User: What is the target, and where does the binder sit?

Advisor: It is an EVE domain-containing protein from a Nitrososphaeria archaeon. The site spans helices and loops toward the C-terminal end, mixing hydrophobic and charged side chains. The structures and binding effects discussed here are all computed, not measured.

User: The target sequence is MVKSYLLRIADQSNEAVIFERRCYYTSLKRRFSRGDYVFFLMKREADSIIGYGVVDSVKELADITDSEERDFCINNRRYTKIELSEVHRFERHLPLRLVFPGLHRLGRALHGLELNEIEVRRIFDLEKICMEDEELWRKYVELGRRAKIL

The starting minibinder is MKKVTKKEFVEEFRKAGVKIPDDPDAVEIVDAIIKHLKDKKSDEEKLGKALIAVRKPDSKELKLAYLIVEGMFDAVFGFFDRFFRRGRRRRR

Computed backbone of the complex, before any changes:
Amino acid sequence: MVKSYLLRIADQSNEAVIFERRCYYTSLKRRFSRGDYVFFLMKREADSIIGYGVVDSVKELADITDSEERDFCINNRRYTKIELSEVHRFERHLPLRLVFPGLHRLGRALHGLELNEIEVRRIFDLEKICMEDEELWRKYVELGRRAKIL
Amino acid sequence: MKKVTKKEFVEEFRKAGVKIPDDPDAVEIVDAIIKHLKDKKSDEEKLGKALIAVRKPDSKELKLAYLIVEGMFDAVFGFFDRFFRRGRRRRR
């Protein structure tokens, strides 16, 4: 069964690693598997989902042979490398409060959170509206503000 | 295959106990449902059935209303289940 997760991005250098080199380094104890989806959460003015990737393989520190890469993993205490077969950056970032109004206050607990099928569908549905229909997206944001989910 | 019209969307939520004004636009539909969701009298089972019934709206504007309502429904009723993992029996 394919699983989906939220993964937090700490800063812009890590963002480049994900979207340019298609890998993500983590200390999480999740059992990522080929075909799993990972949705990337990054703080802008507020936490936002900025894209996703599809897991290809997972390497532990012992399987990482490049010395500079091993030093990076050790120095940052991230002993698992997730290699991604696909990465997709959203043209517009989705504020977390608009996607998951009940979950935005979880803070650090968001990192590694497993998403169910309904939550994944919400991400893709909202991203599609955001990309294809700016006026409709603006109405969605306004309704979210009126409903006090922003 | 069958898409839900605005009239059918409104009727499903009226069946669930939501007071929706006559001839509403999408904003009015959303406002009425969210007001009802915040009411102590709201019924998770009835609202959940309505939400399932209207999950395929026939317009982009109505899809927007669905997505807002779905998000707020989860915020009101689903939050407990995620934190406690095993709240399903009490939430159904």

How do they meet?

Advisor: The binder has 92 residues, so any higher number belongs to the target. Its helix 2 lies against target Leu143 and Arg146, while helix 4 runs past Arg122, Leu126, Leu136 and Tyr140. Each design mutates the parent, the best binder so far.

User: Give a verdict on Asp31Glu/Glu61Tyr/Leu64Phe/Leu67Ile: tighter, looser or the same?

Advisor: Looser, by prediction, so it is dropped. Glu31 keeps the salt bridge to Arg146, and Phe64 meets Leu136 and Tyr140 as leucine does. But Ile67 lacks leucine's backbone hydrogen bond to Arg122, and the binder shifts, parting Ile34 from Ala147. No single mutation can be blamed.

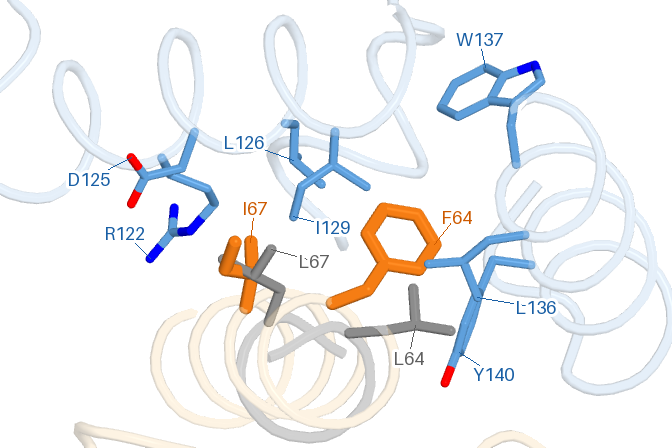
Leu64Phe and Leu67Ile near Arg122, Leu136 and Tyr140, with old side chains gray, new ones orange and target residues blue. Each close-up shows one of several predicted models, with close polar atoms joined by dashes; the text counts only contacts that most of the models share.

User: What happens to affinity with Asp31Tyr/Leu64Met/Leu67Tyr/Phe79Gly?

Advisor: Predicted affinity holds about steady, and the parent stays. Met64 extends leucine's contacts to Leu126 and Ile129, and Tyr67 hydrogen-bonds to Asp125, but Tyr31 forfeits the Arg146 salt bridge. Gains and losses may cancel.

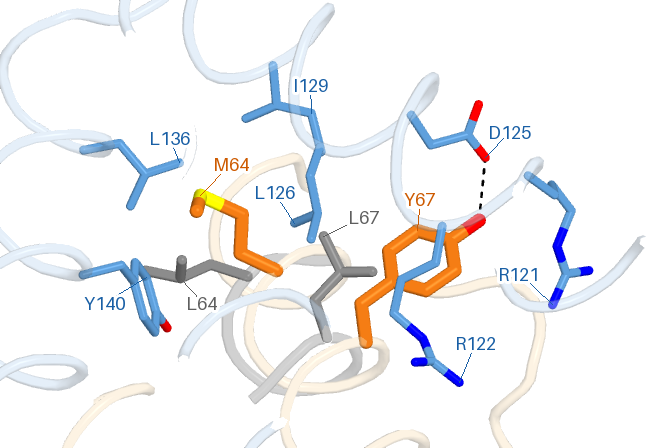
Leu64Met and Leu67Tyr beside Asp125, Leu126 and Ile129.

User: Does Ala26Leu retain less affinity than the parent?

Advisor: No, it is predicted to hold more, and it becomes the parent. In helix 2, Ala26 makes no lasting target contact, whereas leucine just grazes Leu143. Extra hydrophobic cover may help, but Val27 and Leu67 lose contacts, so the gain is not well explained.

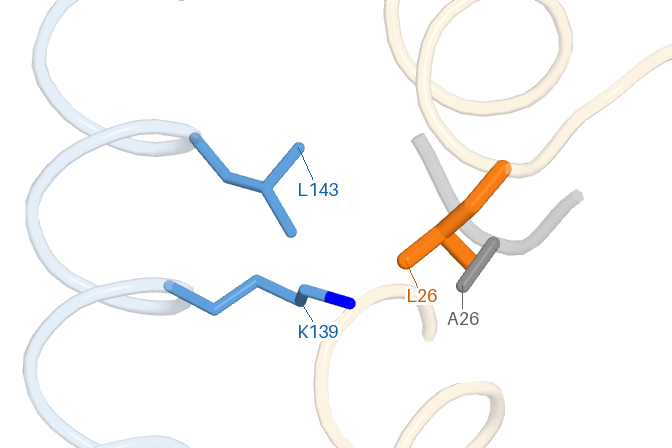
Ala26Leu near Lys139 and Leu143.

User: Would you expect Lys38Phe/Lys60Leu/Phe79His to loosen the hold?

Advisor: Yes, the modelled hold loosens greatly. Phe38 lies against Arg105, giving up lysine's hydrogen bond to the Ala147 backbone, which a phenyl ring cannot donate. In a binder loop, His79 trades Gly102 and Leu103 for Leu106. The Asp31 salt bridge also goes, and these polar losses plausibly contribute.

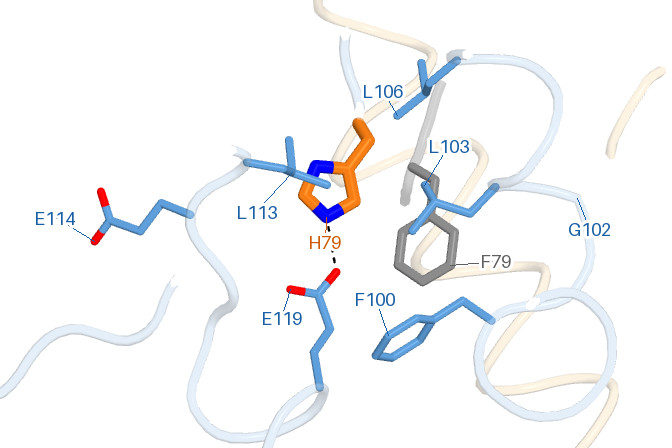
Phe79His near Gly102, Leu103 and Leu106.

User: Is Val30Tyr/Lys60Leu/Leu67Trp/Gly71Glu tighter, looser or the same?

Advisor: Far looser in the prediction, with no reliable placement from which to read new contacts. In the parent, Val30 touches Leu143, Leu67 meets Arg122 and Tyr140, and Gly71 skims Pro101. Larger side chains there may simply not fit.

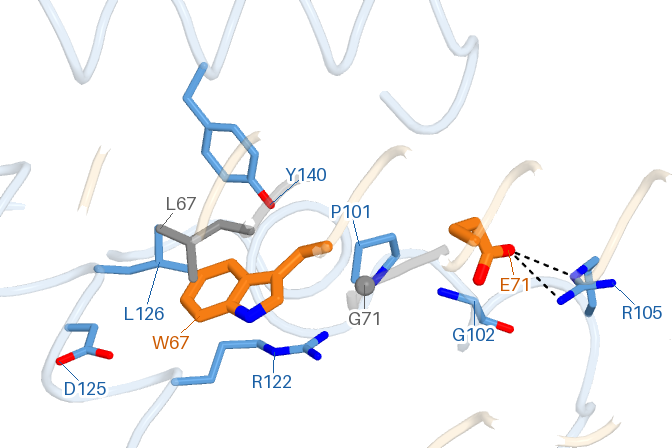
Leu67Trp and Gly71Glu near Pro101, Arg122 and Tyr140.

User: How does affinity respond to Leu26Asn/Val27Ala/Glu61Asp/Leu64Val?

Advisor: Computed affinity falls. Asp61 preserves a salt bridge to Lys139 and Ala27 still touches Arg146, but Asn26 leaves Leu143 and the shorter Val64 no longer reaches Lys139. Trimming hydrophobic side chains probably thins the interface.

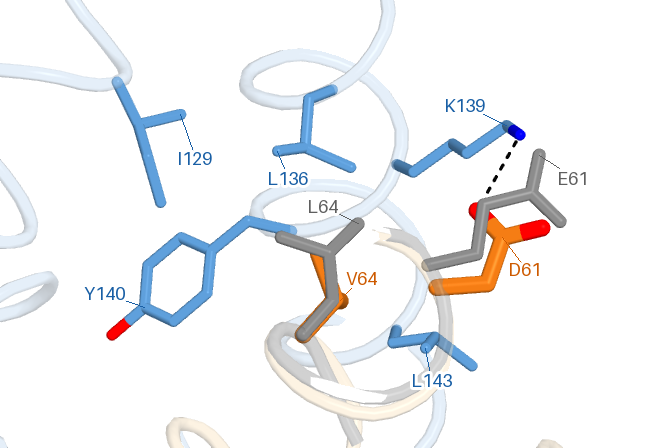
Leu64Val and Glu61Asp near Leu136, Lys139 and Tyr140.

User: Does Lys60Trp/Leu64Tyr/Ile68Leu/Phe79Tyr keep less affinity than the parent?

Advisor: Yes, far less is predicted, and the binder's position is too uncertain to assign contacts. The parent's Lys60, Leu64 and Ile68 together cover Leu136, Tyr140 and Leu143. Two new aromatics might crowd that patch, though neither is tested alone.

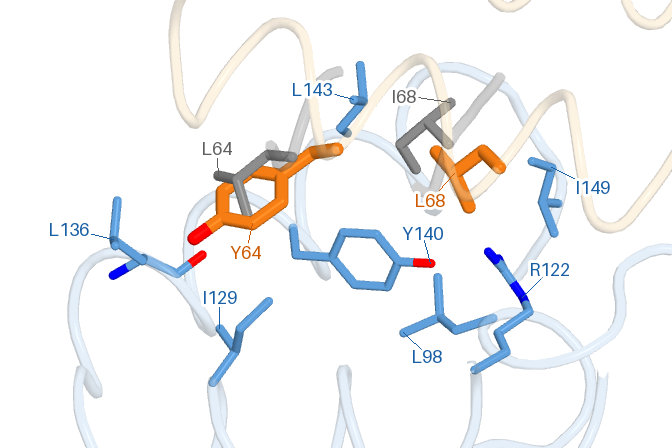
Leu64Tyr and Ile68Leu near Leu136, Tyr140 and Leu143.

User: Would Val27Ile loosen the hold?

Advisor: Yes, it is expected to loosen. Isoleucine keeps valine's contact with Arg146 and adds Leu143, but Leu64 loses Leu143 and Lys139 while gaining Ile129. The extra methylene seems to rearrange neighboring contacts without improving the fit.

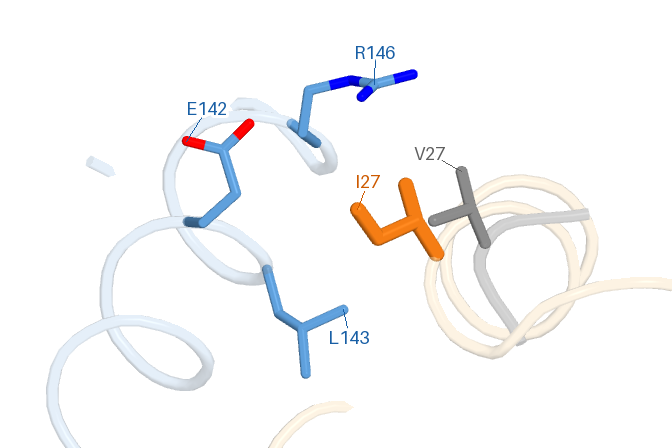
Val27Ile beside Leu143 and Arg146.

User: What is the verdict on Val27Tyr/Leu64Gln/Arg82Val/Arg91Trp?

Advisor: Looser, as modelled. Tyr27 spreads over Lys139, Tyr140 and Leu143, while polar Gln64 abandons leucine's patch and touches only Ile129. In helix 5, Val82 cannot keep arginine's salt bridge to Glu119 or hydrogen bond to the Glu114 backbone. The binder moves, and the losses apparently outweigh the new aromatic contacts.

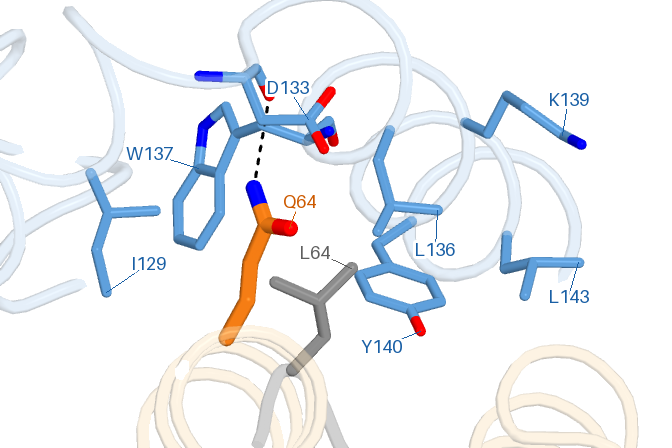
Leu64Gln near Ile129, Leu136 and Tyr140.

User: What does Ile68Tyr/Glu70Val/Arg82His/Phe83Ile do to affinity?

Advisor: It holds roughly steady in the prediction, so the parent is kept. Tyr68 retains isoleucine's partners and adds a hydrogen bond to the Tyr140 backbone, while His82 hydrogen-bonds to Glu119 in place of a salt bridge. Val70 gives up salt bridges to Arg121 and Arg122, and Ile83 leaves Leu106. It looks like an even trade.

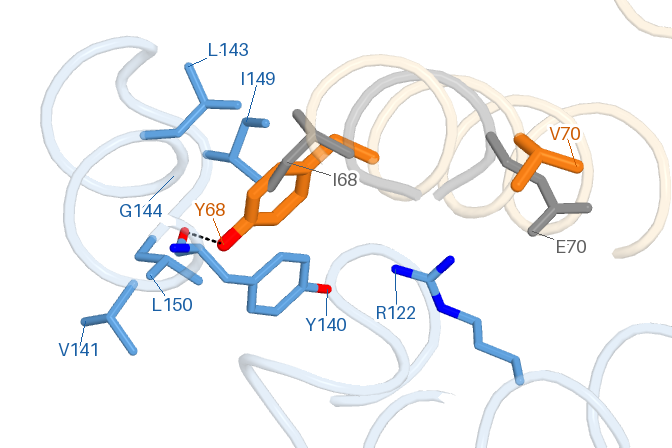
Ile68Tyr and Glu70Val near Arg122, Tyr140 and Leu143.

User: Is less affinity retained with Pro57Gly/Leu64Met/Val69Ala?

Advisor: No, more is predicted, and all three mutations carry forward. Met64 exchanges Lys139 and Leu143 for Leu126 and Ile129, keeping Leu136 and Tyr140. Its flexible, unbranched chain plausibly suits this hydrophobic hollow. Positions 57 and 69 have no stable target contact before or after, but the binder resettles, so they may share the credit.

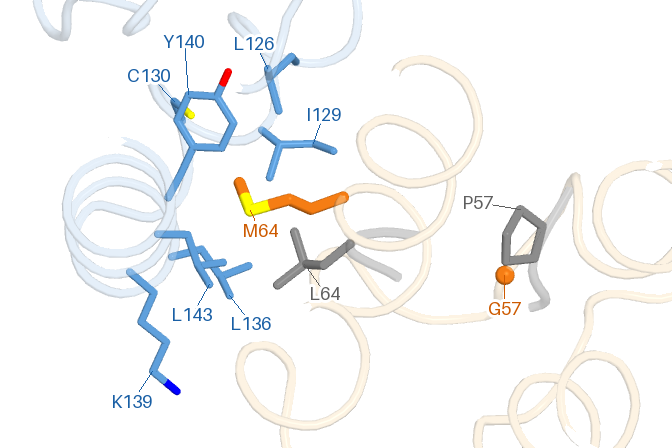
Leu64Met and Pro57Gly, with target Leu126, Ile129, Leu136 and Tyr140.

User: Would you expect Glu70Val by itself to loosen the hold?

Advisor: Yes, the predicted hold loosens. Glutamate in helix 4 pairs with both Arg121 and Arg122, whereas valine only brushes Arg122. Losing those charge pairs with little in return is the likely cost.

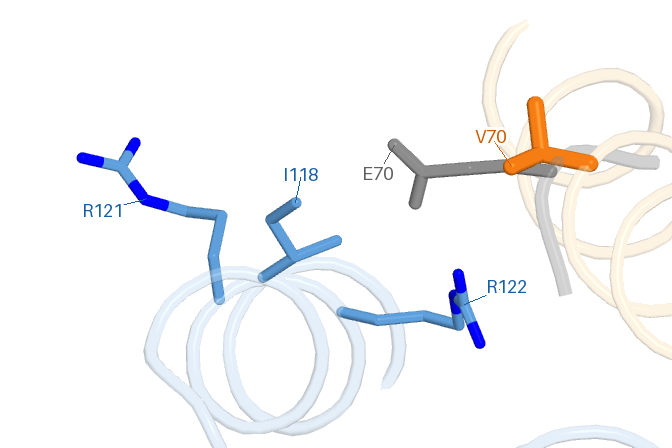
Glu70Val facing Arg121 and Arg122.

User: Tighter, looser or the same for Ile34Ala/Glu70Val/Gly71Ala/Gly87Trp?

Advisor: Tighter, by prediction, making this the new parent. Ala71 rests against Pro101 and Arg122, which glycine only skims, and alanine also favors a helix. Ala34 meets Ile149, while Trp87 has no lasting target contact. The binder shifts, bringing Asp25, Leu26 and Val27 onto Lys139. Since Glu70Val alone is unfavorable, the other mutations probably compensate or change its surroundings.

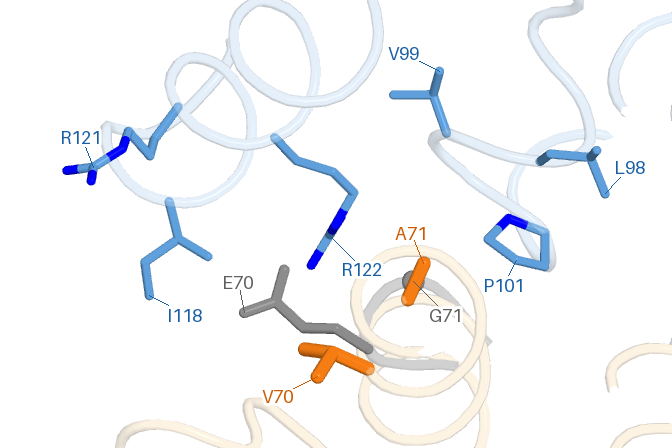
Gly71Ala and Glu70Val near Pro101, Arg121 and Arg122.

User: What happens to affinity when Lys38Arg/Lys63Pro/Ile68Leu goes in?

Advisor: Predicted affinity falls sharply, and no dependable binding arrangement emerges. In the parent, Lys38 hydrogen-bonds to the Ile149 backbone and Ile68 sits against Leu98 and Tyr140. Lys63 hardly meets the target, but proline there could disrupt helix 4.

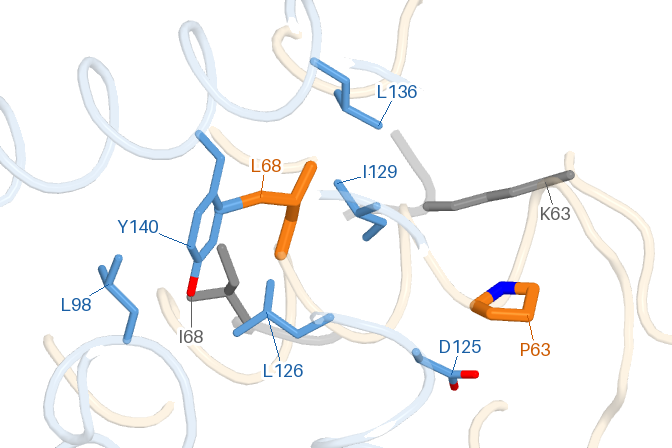
Ile68Leu and Lys63Pro near Leu98, Ile129 and Tyr140.

User: Does Ala34Gly/Lys60Ala/Glu61Gln/Leu67Met retain less affinity than the parent?

Advisor: Yes, much less, as computed. Gly34 nearly lets go of Ile149, Ala60 loses the salt bridge to Glu132, and Met67 keeps Leu126 but not Asp125. Gln61 gains a hydrogen bond to Asp133, yet the binder slides and Asp25 parts from Lys139. Several losses probably add up.

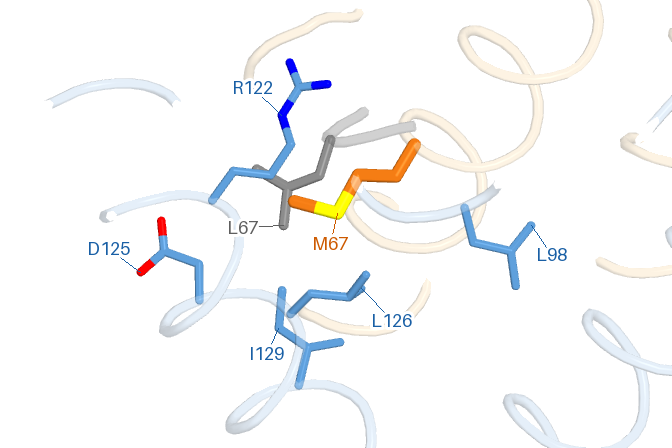
Leu67Met beside Asp125 and Leu126.

User: Should Asp74Leu loosen the hold?

Advisor: Yes, the prediction is a large loosening, with no trustworthy bound position. Asp74, in helix 4, forms a salt bridge with Arg122 that leucine cannot make. With Glu70 already replaced, that arginine may depend on Asp74 as its acidic partner.

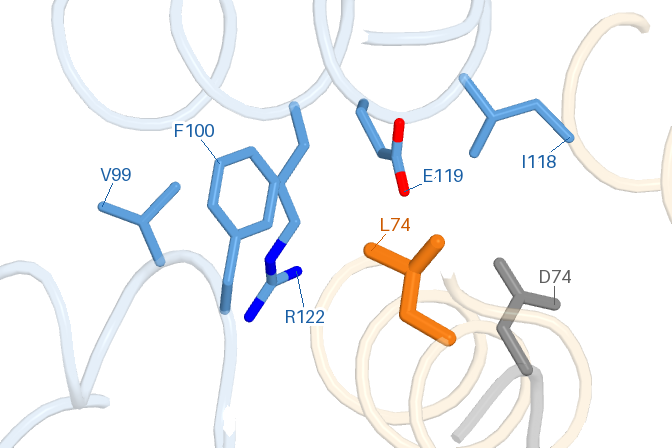
Asp74Leu near Ile118, Glu119 and Arg122.

User: And the verdict on Leu67Tyr?

Advisor: Far looser, as modelled. Tyrosine keeps leucine's contacts with Asp125 and Leu126, reaches Arg122 and hydrogen-bonds to Asp125. However, the binder is displaced, taking Asp25 and Val27 off Lys139 and Ala34 off Ile149. The same mutation appears in an earlier neutral combination, so the ring's cost probably depends on its surroundings.

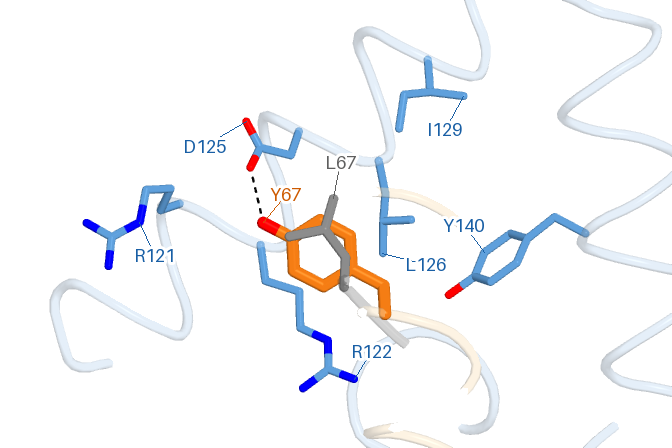
Leu67Tyr near Arg122, Asp125 and Leu126.

User: Which design is best overall?

Advisor: The one carrying Ala26Leu/Ile34Ala/Pro57Gly/Leu64Met/Val69Ala/Glu70Val/Gly71Ala/Gly87Trp. It is predicted to bind far better than the start, with a confidently modelled interface.

Its sequence is MKKVTKKEFVEEFRKAGVKIPDDPDLVEIVDAIAKHLKDKKSDEEKLGKALIAVRKGDSKELKMAYLIAVAMFDAVFGFFDRFFRRWRRRRR

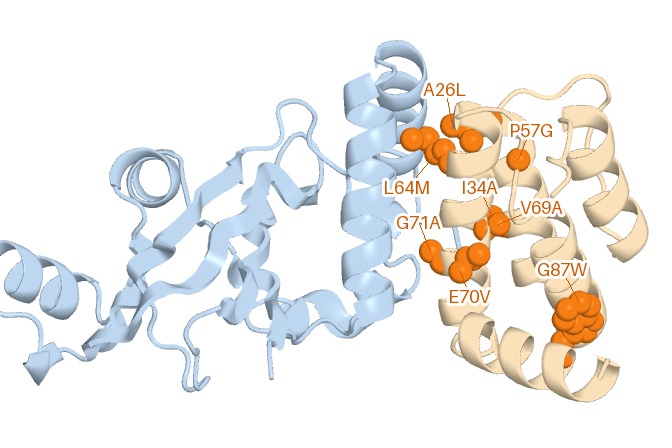
The final complex, with the target pale blue, the binder pale orange and side chains that differ from the start as orange spheres.

User: What does this target want from a binder?

Advisor: The predictions favor a hydrophobic face of moderate bulk on helix 4: Met64 against Leu126, Ile129 and Tyr140, Leu67 against Leu126, Ile68 against Leu98 and Tyr140, and little Ala71 beside Pro101. On helix 2, they favor Leu26, Val27 and Val30 along Lys139 and Leu143, with Ala34 at Ile149.

Around that core, the best model pairs Asp74 with Arg122, Asp25 with Lys139, Asp31 with Arg146 and Lys60 with Glu132, while Lys38 hydrogen-bonds to the target backbone.

Single mutations argue against removing acidic partners of Arg122 without compensation, enlarging Val27, or putting tyrosine at 67 in the final arrangement. Combined mutations suggest, less firmly, avoiding proline in helix 4 and short, polar or aromatic residues at 64. A new local contact can cost more than it brings if it pulls the rest of the binder out of place.